Exploring an antibody interface with YkgD

The starting design is an antibody Fv, paired heavy-chain and light-chain variable domains, set against the transcriptional regulator YkgD from Enterobacteriaceae.

Target sequence: MDALSRLLMLNAPQGTIDKNCVLGSDWQLPHGAGELSVIRWHALTQGAAKLEMPTGEIFTLRPGNVVLLPQNSAHRLSHVDNESTCIVCGTLRLQHSARYFLTSLPETLFFSTG

Starting design: VH: QVQLQESGPGLVAPSQSLSITCTVSGFSLTDYVVNWVRQPPGKGLEWLGMITPGGMTVYNSALKSRLSISKDNSKSQVFLKMNSLHTDDTARYYCARLEKKNMAYWGQGTTLTVSS VL: DIVLTQSPASLSASVGETVTITCRASGNINNRLAWYQQKQGKSPQLLVYSASNLADGVPSRFSGSGSGTQYSLKINSLQPEDFGSYYCQHSYGNSPTFGGGTKLEIK

Numbering is sequential along each chain. Antibody residues carry a chain label, and unlabelled residues belong to the target. All structures and effects on binding described here are computed predictions, not measurements.

The heavy chain covers the target's Glu52 to Gly56 turn and nearby His75 and Arg76. Heavy-chain Met50, Thr52 and Met56 gather around Pro54, while heavy-chain Leu98 and Lys101 rest on Thr55. The light chain reaches Gln71, Ala74, helical Thr103 and Glu107. Each round makes one swap in the running best, initially this design.

Round 1 tries light-chain N94F in CDR-L3, where the asparagine packs on Pro54 and Ala74. The predicted effect is strongly negative. The antibody has no reliable placement, so there are no new contacts to read, but a large ring lacking the amide's hydrogen-bonding groups may fit poorly here.

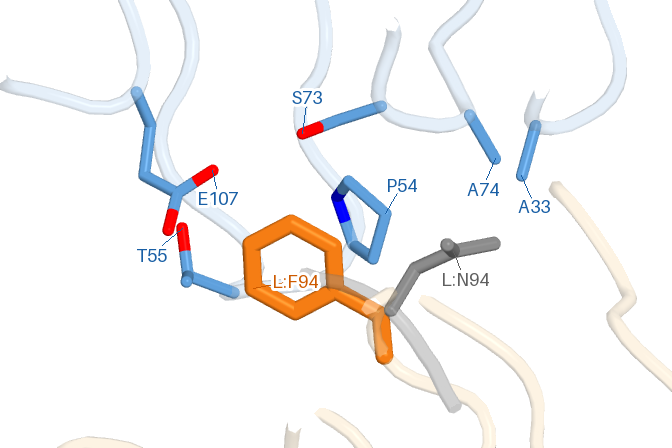
Light-chain N94F near the target's Pro54, Ser73 and Ala74, with the old side chain gray, the new one orange and target residues blue. Here and below, any dashes link polar atoms that lie close in one sampled model; the description keeps to bonds found in a majority of the models.

Round 2 makes heavy-chain T52V in CDR-H2. The threonine hydrogen-bonds to Glu52 and lies against Pro54. This swap is predicted to be highly deleterious, leaving the pose uncertain. Valine has nearly the same shape but replaces the hydroxyl with a methyl, which suggests that the bond to Glu52 matters.

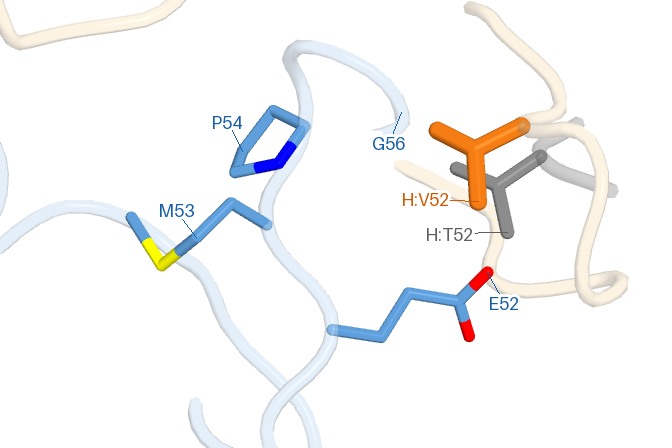
Heavy-chain T52V with the target's Glu52 and Pro54.

Round 3 tests light-chain G93D, at a CDR-L3 glycine whose backbone bonds to Glu107. The predicted effect is negative. The aspartate holds no lasting contact, although light-chain Asn30 gains a bond to the Thr103 backbone and light-chain Arg32 a salt bridge with Glu107. Placing an acid near Glu107, or losing glycine's flexibility, may outweigh those gains.

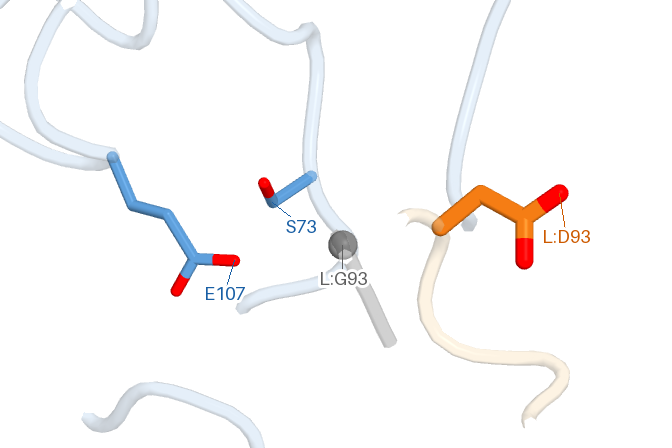
Light-chain G93D with the target's Ser73 and Glu107.

Round 4 brings light-chain S91T, also in CDR-L3, where the serine only grazes Glu107. The swap is predicted to be beneficial and enters the running best. Threonine makes no consistent target contact itself, but light-chain Arg32 now hydrogen-bonds to the backbones of Thr103 and Leu105. The gain is probably indirect, with the added methyl helping to position neighbouring loops.

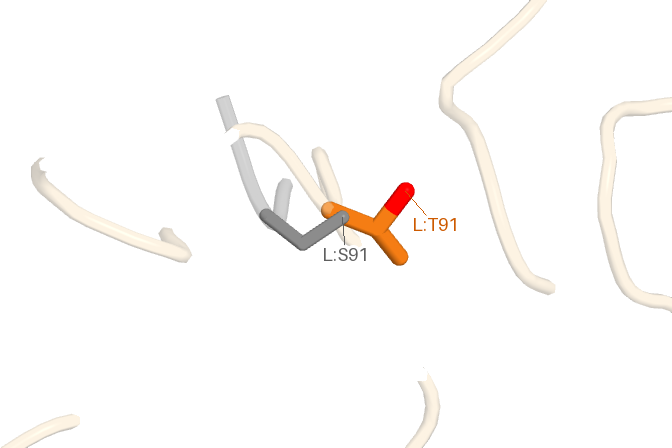
Light-chain S91T, with no target residue close enough to be drawn.

Round 5 introduces heavy-chain G54Y in CDR-H2, where the glycine backbone bonds to Glu52. The predicted effect is negative, and large. Yet the tyrosine packs on Lys50, Glu52 and Ile58, its backbone bonds to Glu52 and Arg76, and heavy-chain Met56 gains contact with Glu52. These contacts do not explain the loss. The turn may need a backbone shape that glycine adopts most easily.

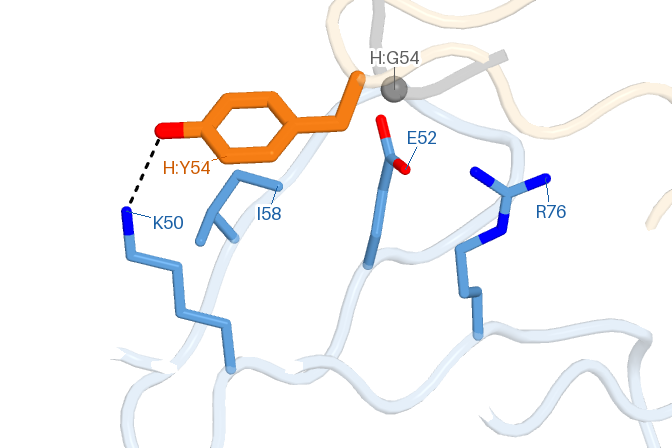
Heavy-chain G54Y with the target's Lys50, Glu52, Ile58 and Arg76.

Round 6 moves to CDR-H1 with heavy-chain V33I. The valine lightly brushes Pro54, Thr55 and Gly56. Isoleucine is predicted to be strongly deleterious, and no dependable pose emerges. It adds just one carbon, so the light contact may conceal a space with little room to spare.

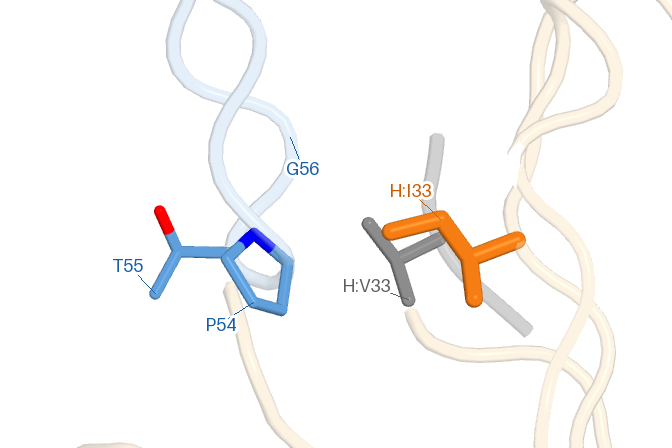
Heavy-chain V33I with the target's Pro54, Thr55 and Gly56.

Round 7 examines heavy-chain M56Y. This CDR-H2 methionine nestles against Met53, Pro54, His75 and Arg76. The predicted effect is sharply negative, with the complex left unresolved. A slender, flexible, nonpolar chain can presumably follow this surface in a way that a rigid ring cannot.

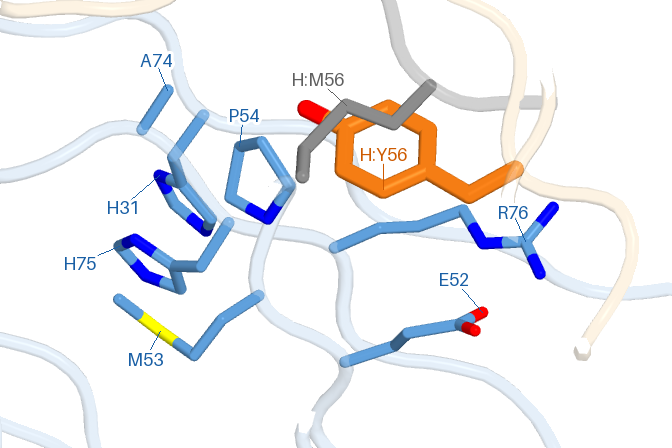
Heavy-chain M56Y with the target's Met53, Pro54, His75 and Arg76.

Round 8 tries light-chain N94K. In the running best, the asparagine packs on Ser73 and hydrogen-bonds to the Ala74 backbone. Lysine is predicted to be deleterious. It reaches instead to Ala33 and Leu36 and bonds to the Gly34 backbone. The longer chain seems to overshoot the site that the short amide fits.

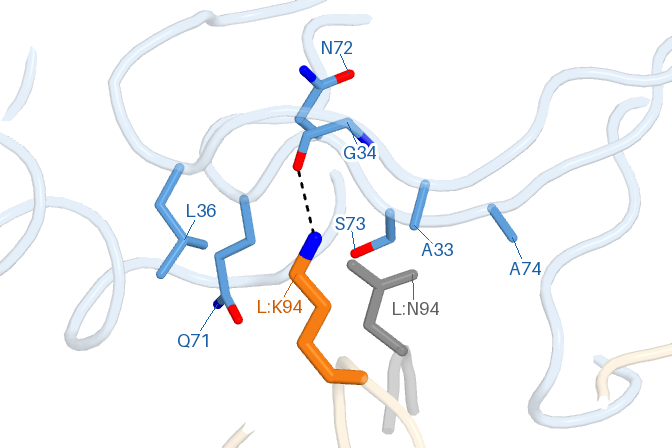
Light-chain N94K with the target's Ala33, Gly34, Leu36, Ser73 and Ala74.

Round 9 makes light-chain N28D in CDR-L1. The asparagine touches Ser104 and bonds through its own backbone to Thr103. The swap is predicted to be neutral, and the running best keeps asparagine. Aspartate preserves both interactions, probably because it is similar in size and the bond uses main-chain atoms.

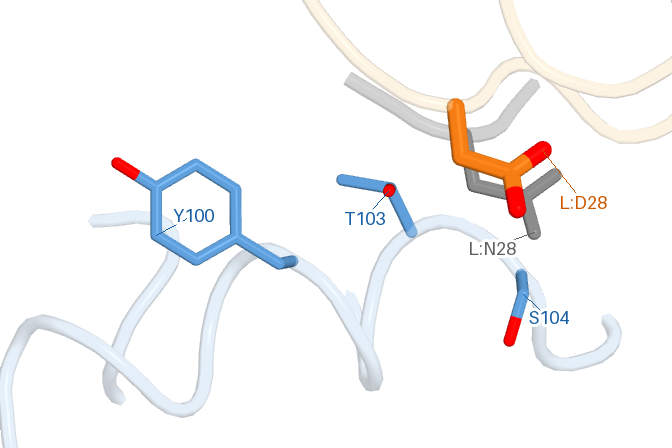
Light-chain N28D with the target's Tyr100, Thr103 and Ser104.

Round 10 applies the same substitution elsewhere, light-chain N94D, replacing the amide that contacts Ser73 and the Ala74 backbone. Here the predicted effect is negative. Aspartate packs on Pro54 and Ala74 and still bonds to the Ala74 backbone, but leaves Ser73. Matching size is apparently insufficient, perhaps because a charge is costly to enclose here.

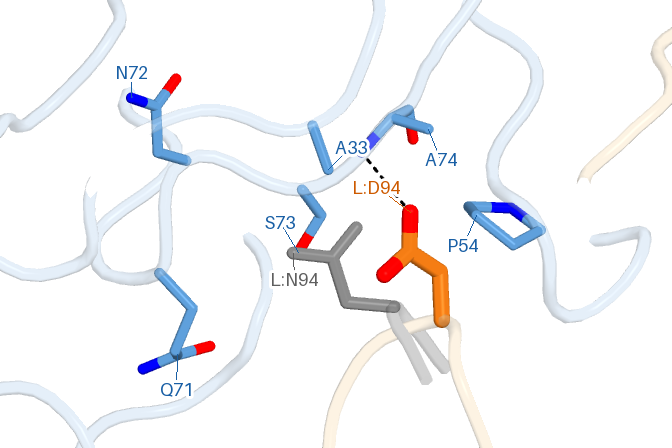
Light-chain N94D with the target's Pro54, Ser73 and Ala74.

Round 11 tests heavy-chain M56R, at the methionine lying across Met53, Pro54, His75 and Arg76. Arginine is predicted to be severely deleterious and yields no trustworthy pose. It is flexible, but its bulky positive tip would sit near Arg76. Together with tyrosine, it suggests a preference for a slim, uncharged side chain.

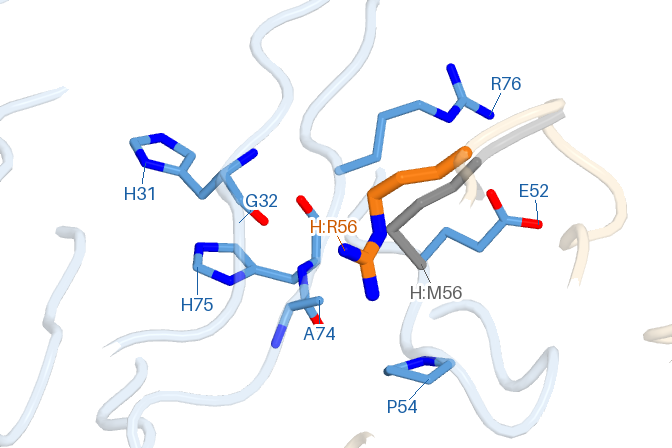
Heavy-chain M56R laid onto the earlier design's pose, with the target's Pro54, His75 and Arg76.

Round 12 tries light-chain N94H, again replacing the asparagine beside Ser73 and Ala74. The predicted effect is negative. Histidine packs on Ala33, Leu36 and Ser73 without the Ala74 bond. Light-chain Arg32 also loses its bonds to Thr103 and Leu105, and heavy-chain Lys101 leaves Thr55. The ring may shift the antibody enough to disturb both chains' contacts.

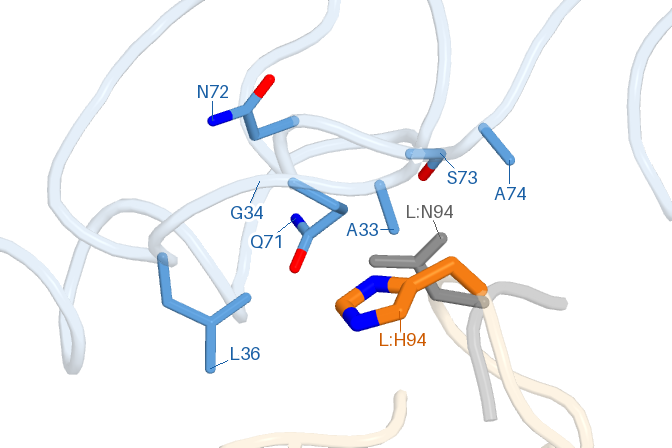
Light-chain N94H with the target's Ala33, Leu36, Ser73 and Ala74.

Round 13 makes heavy-chain G54P, at the glycine whose backbone bonds to Glu52. A strongly negative effect is predicted, with no settled placement. Proline lacks a backbone NH to donate and restricts the loop's shape. Since tyrosine keeps the bond and still fares badly, glycine's conformational freedom is the likelier common explanation.

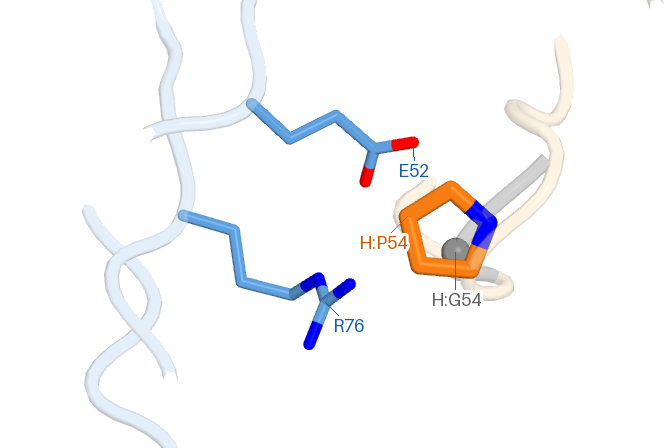
Heavy-chain G54P laid onto the earlier design's pose, with the target's Glu52 and Arg76.

Round 14 tests heavy-chain V33H, where valine skims Pro54, Thr55 and Gly56. The swap is predicted to be highly deleterious, and the pose is again uncertain. Both a larger polar residue and a larger nonpolar one now fare poorly, which points toward crowding.

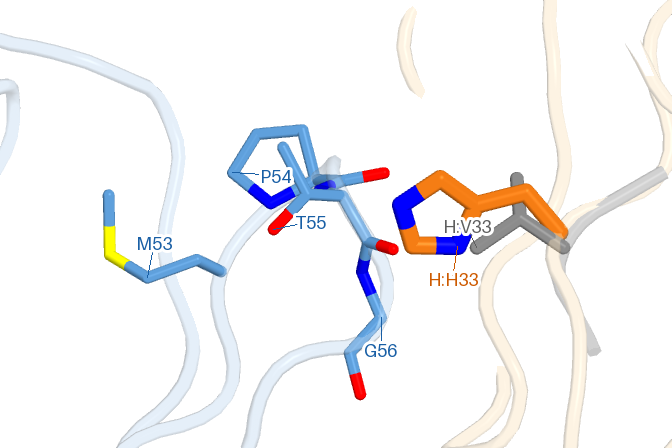
Heavy-chain V33H laid onto the earlier design's pose, with the target's Pro54, Thr55 and Gly56.

Round 15 introduces light-chain Y92V in CDR-L3, where the tyrosine rests on Gln71 and Glu107. The predicted effect is strongly positive, and the swap joins the running best. Valine packs on Leu36 and Gln71. Heavy-chain Val58 gains contact with Pro54 and Ala74, and heavy-chain Met56 with Glu52, while light-chain Asn30 loses its bond to the Ser104 backbone and light-chain Gly93 its bond to Glu107. A compact nonpolar side chain plausibly suits Leu36 and lets the heavy chain settle closer.

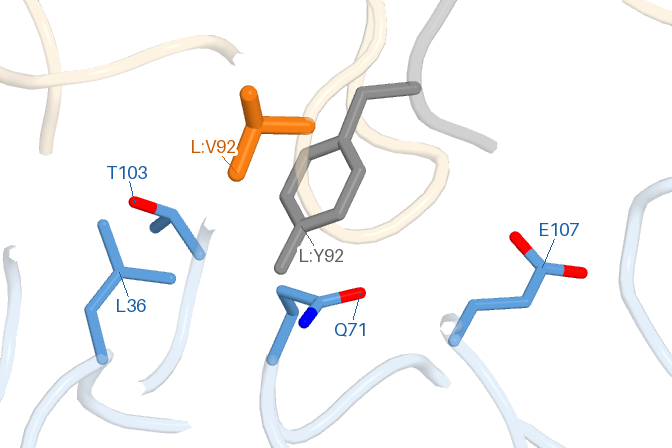
Light-chain Y92V with the target's Leu36, Gln71, Thr103 and Glu107.

Round 16 tries light-chain V92E, replacing the valine against Leu36 and Gln71. Glutamate is predicted to be deleterious. It lies against Glu107, bringing like charges together. Heavy-chain Lys101 loses its salt bridge to Glu107, heavy-chain Gly54 its bond to Arg76, and heavy-chain Val58 its contact with Ala74. Repulsion and lost nonpolar packing probably outweigh new light-chain contacts with Thr103 and Ser104.

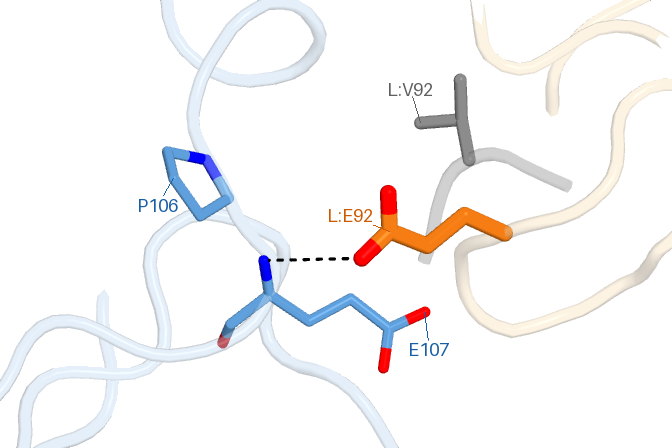
Light-chain V92E near the target's Pro106 and Glu107, with the old binder laid onto the new pose.

The overall best carries light-chain S91T/Y92V. Its predicted effect relative to the start is strongly positive, and its interface is modelled with confidence.

Final design: VH: QVQLQESGPGLVAPSQSLSITCTVSGFSLTDYVVNWVRQPPGKGLEWLGMITPGGMTVYNSALKSRLSISKDNSKSQVFLKMNSLHTDDTARYYCARLEKKNMAYWGQGTTLTVSS VL: DIVLTQSPASLSASVGETVTITCRASGNINNRLAWYQQKQGKSPQLLVYSASNLADGVPSRFSGSGSGTQYSLKINSLQPEDFGSYYCQHTVGNSPTFGGGTKLEIK

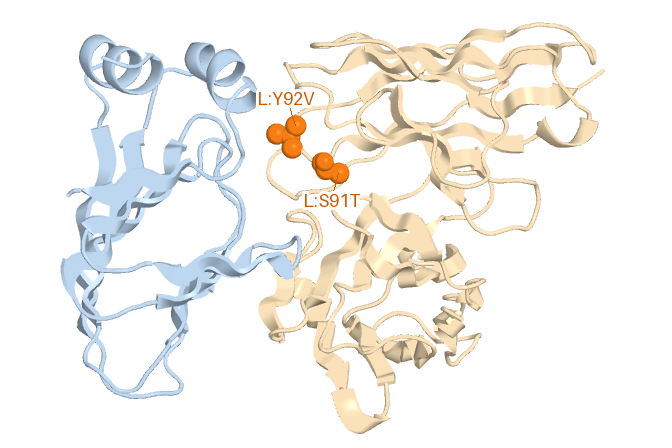
The whole final complex, with the target pale blue, the binder pale orange and side chains that differ from the start as orange spheres.

Against this target, the predictions favor a close, mostly nonpolar fit around Pro54 and Thr55, supplied by heavy-chain Val33, Met50, Met56, Val58 and Leu98. They favor keeping heavy-chain Val33 small and heavy-chain Met56 slim and uncharged. Glu52 appears to want the hydroxyl of heavy-chain Thr52 and the unencumbered backbone of heavy-chain Gly54.

On the other side, the predictions favor light-chain Thr91 as indirect support, compact light-chain Val92 against Leu36 and Gln71, light-chain Gly93, and the small neutral amide of light-chain Asn94, which finally bonds to Ser73 and Glu107. Light-chain Arg32 holds the Thr103 and Leu105 backbones, heavy-chain Lys101 pairs with Glu107, and light-chain position 28 accepts asparagine or aspartate. The changes to avoid are acids at light-chain positions 92 to 94 and added bulk at light-chain 94 or heavy-chain 33, 54 and 56.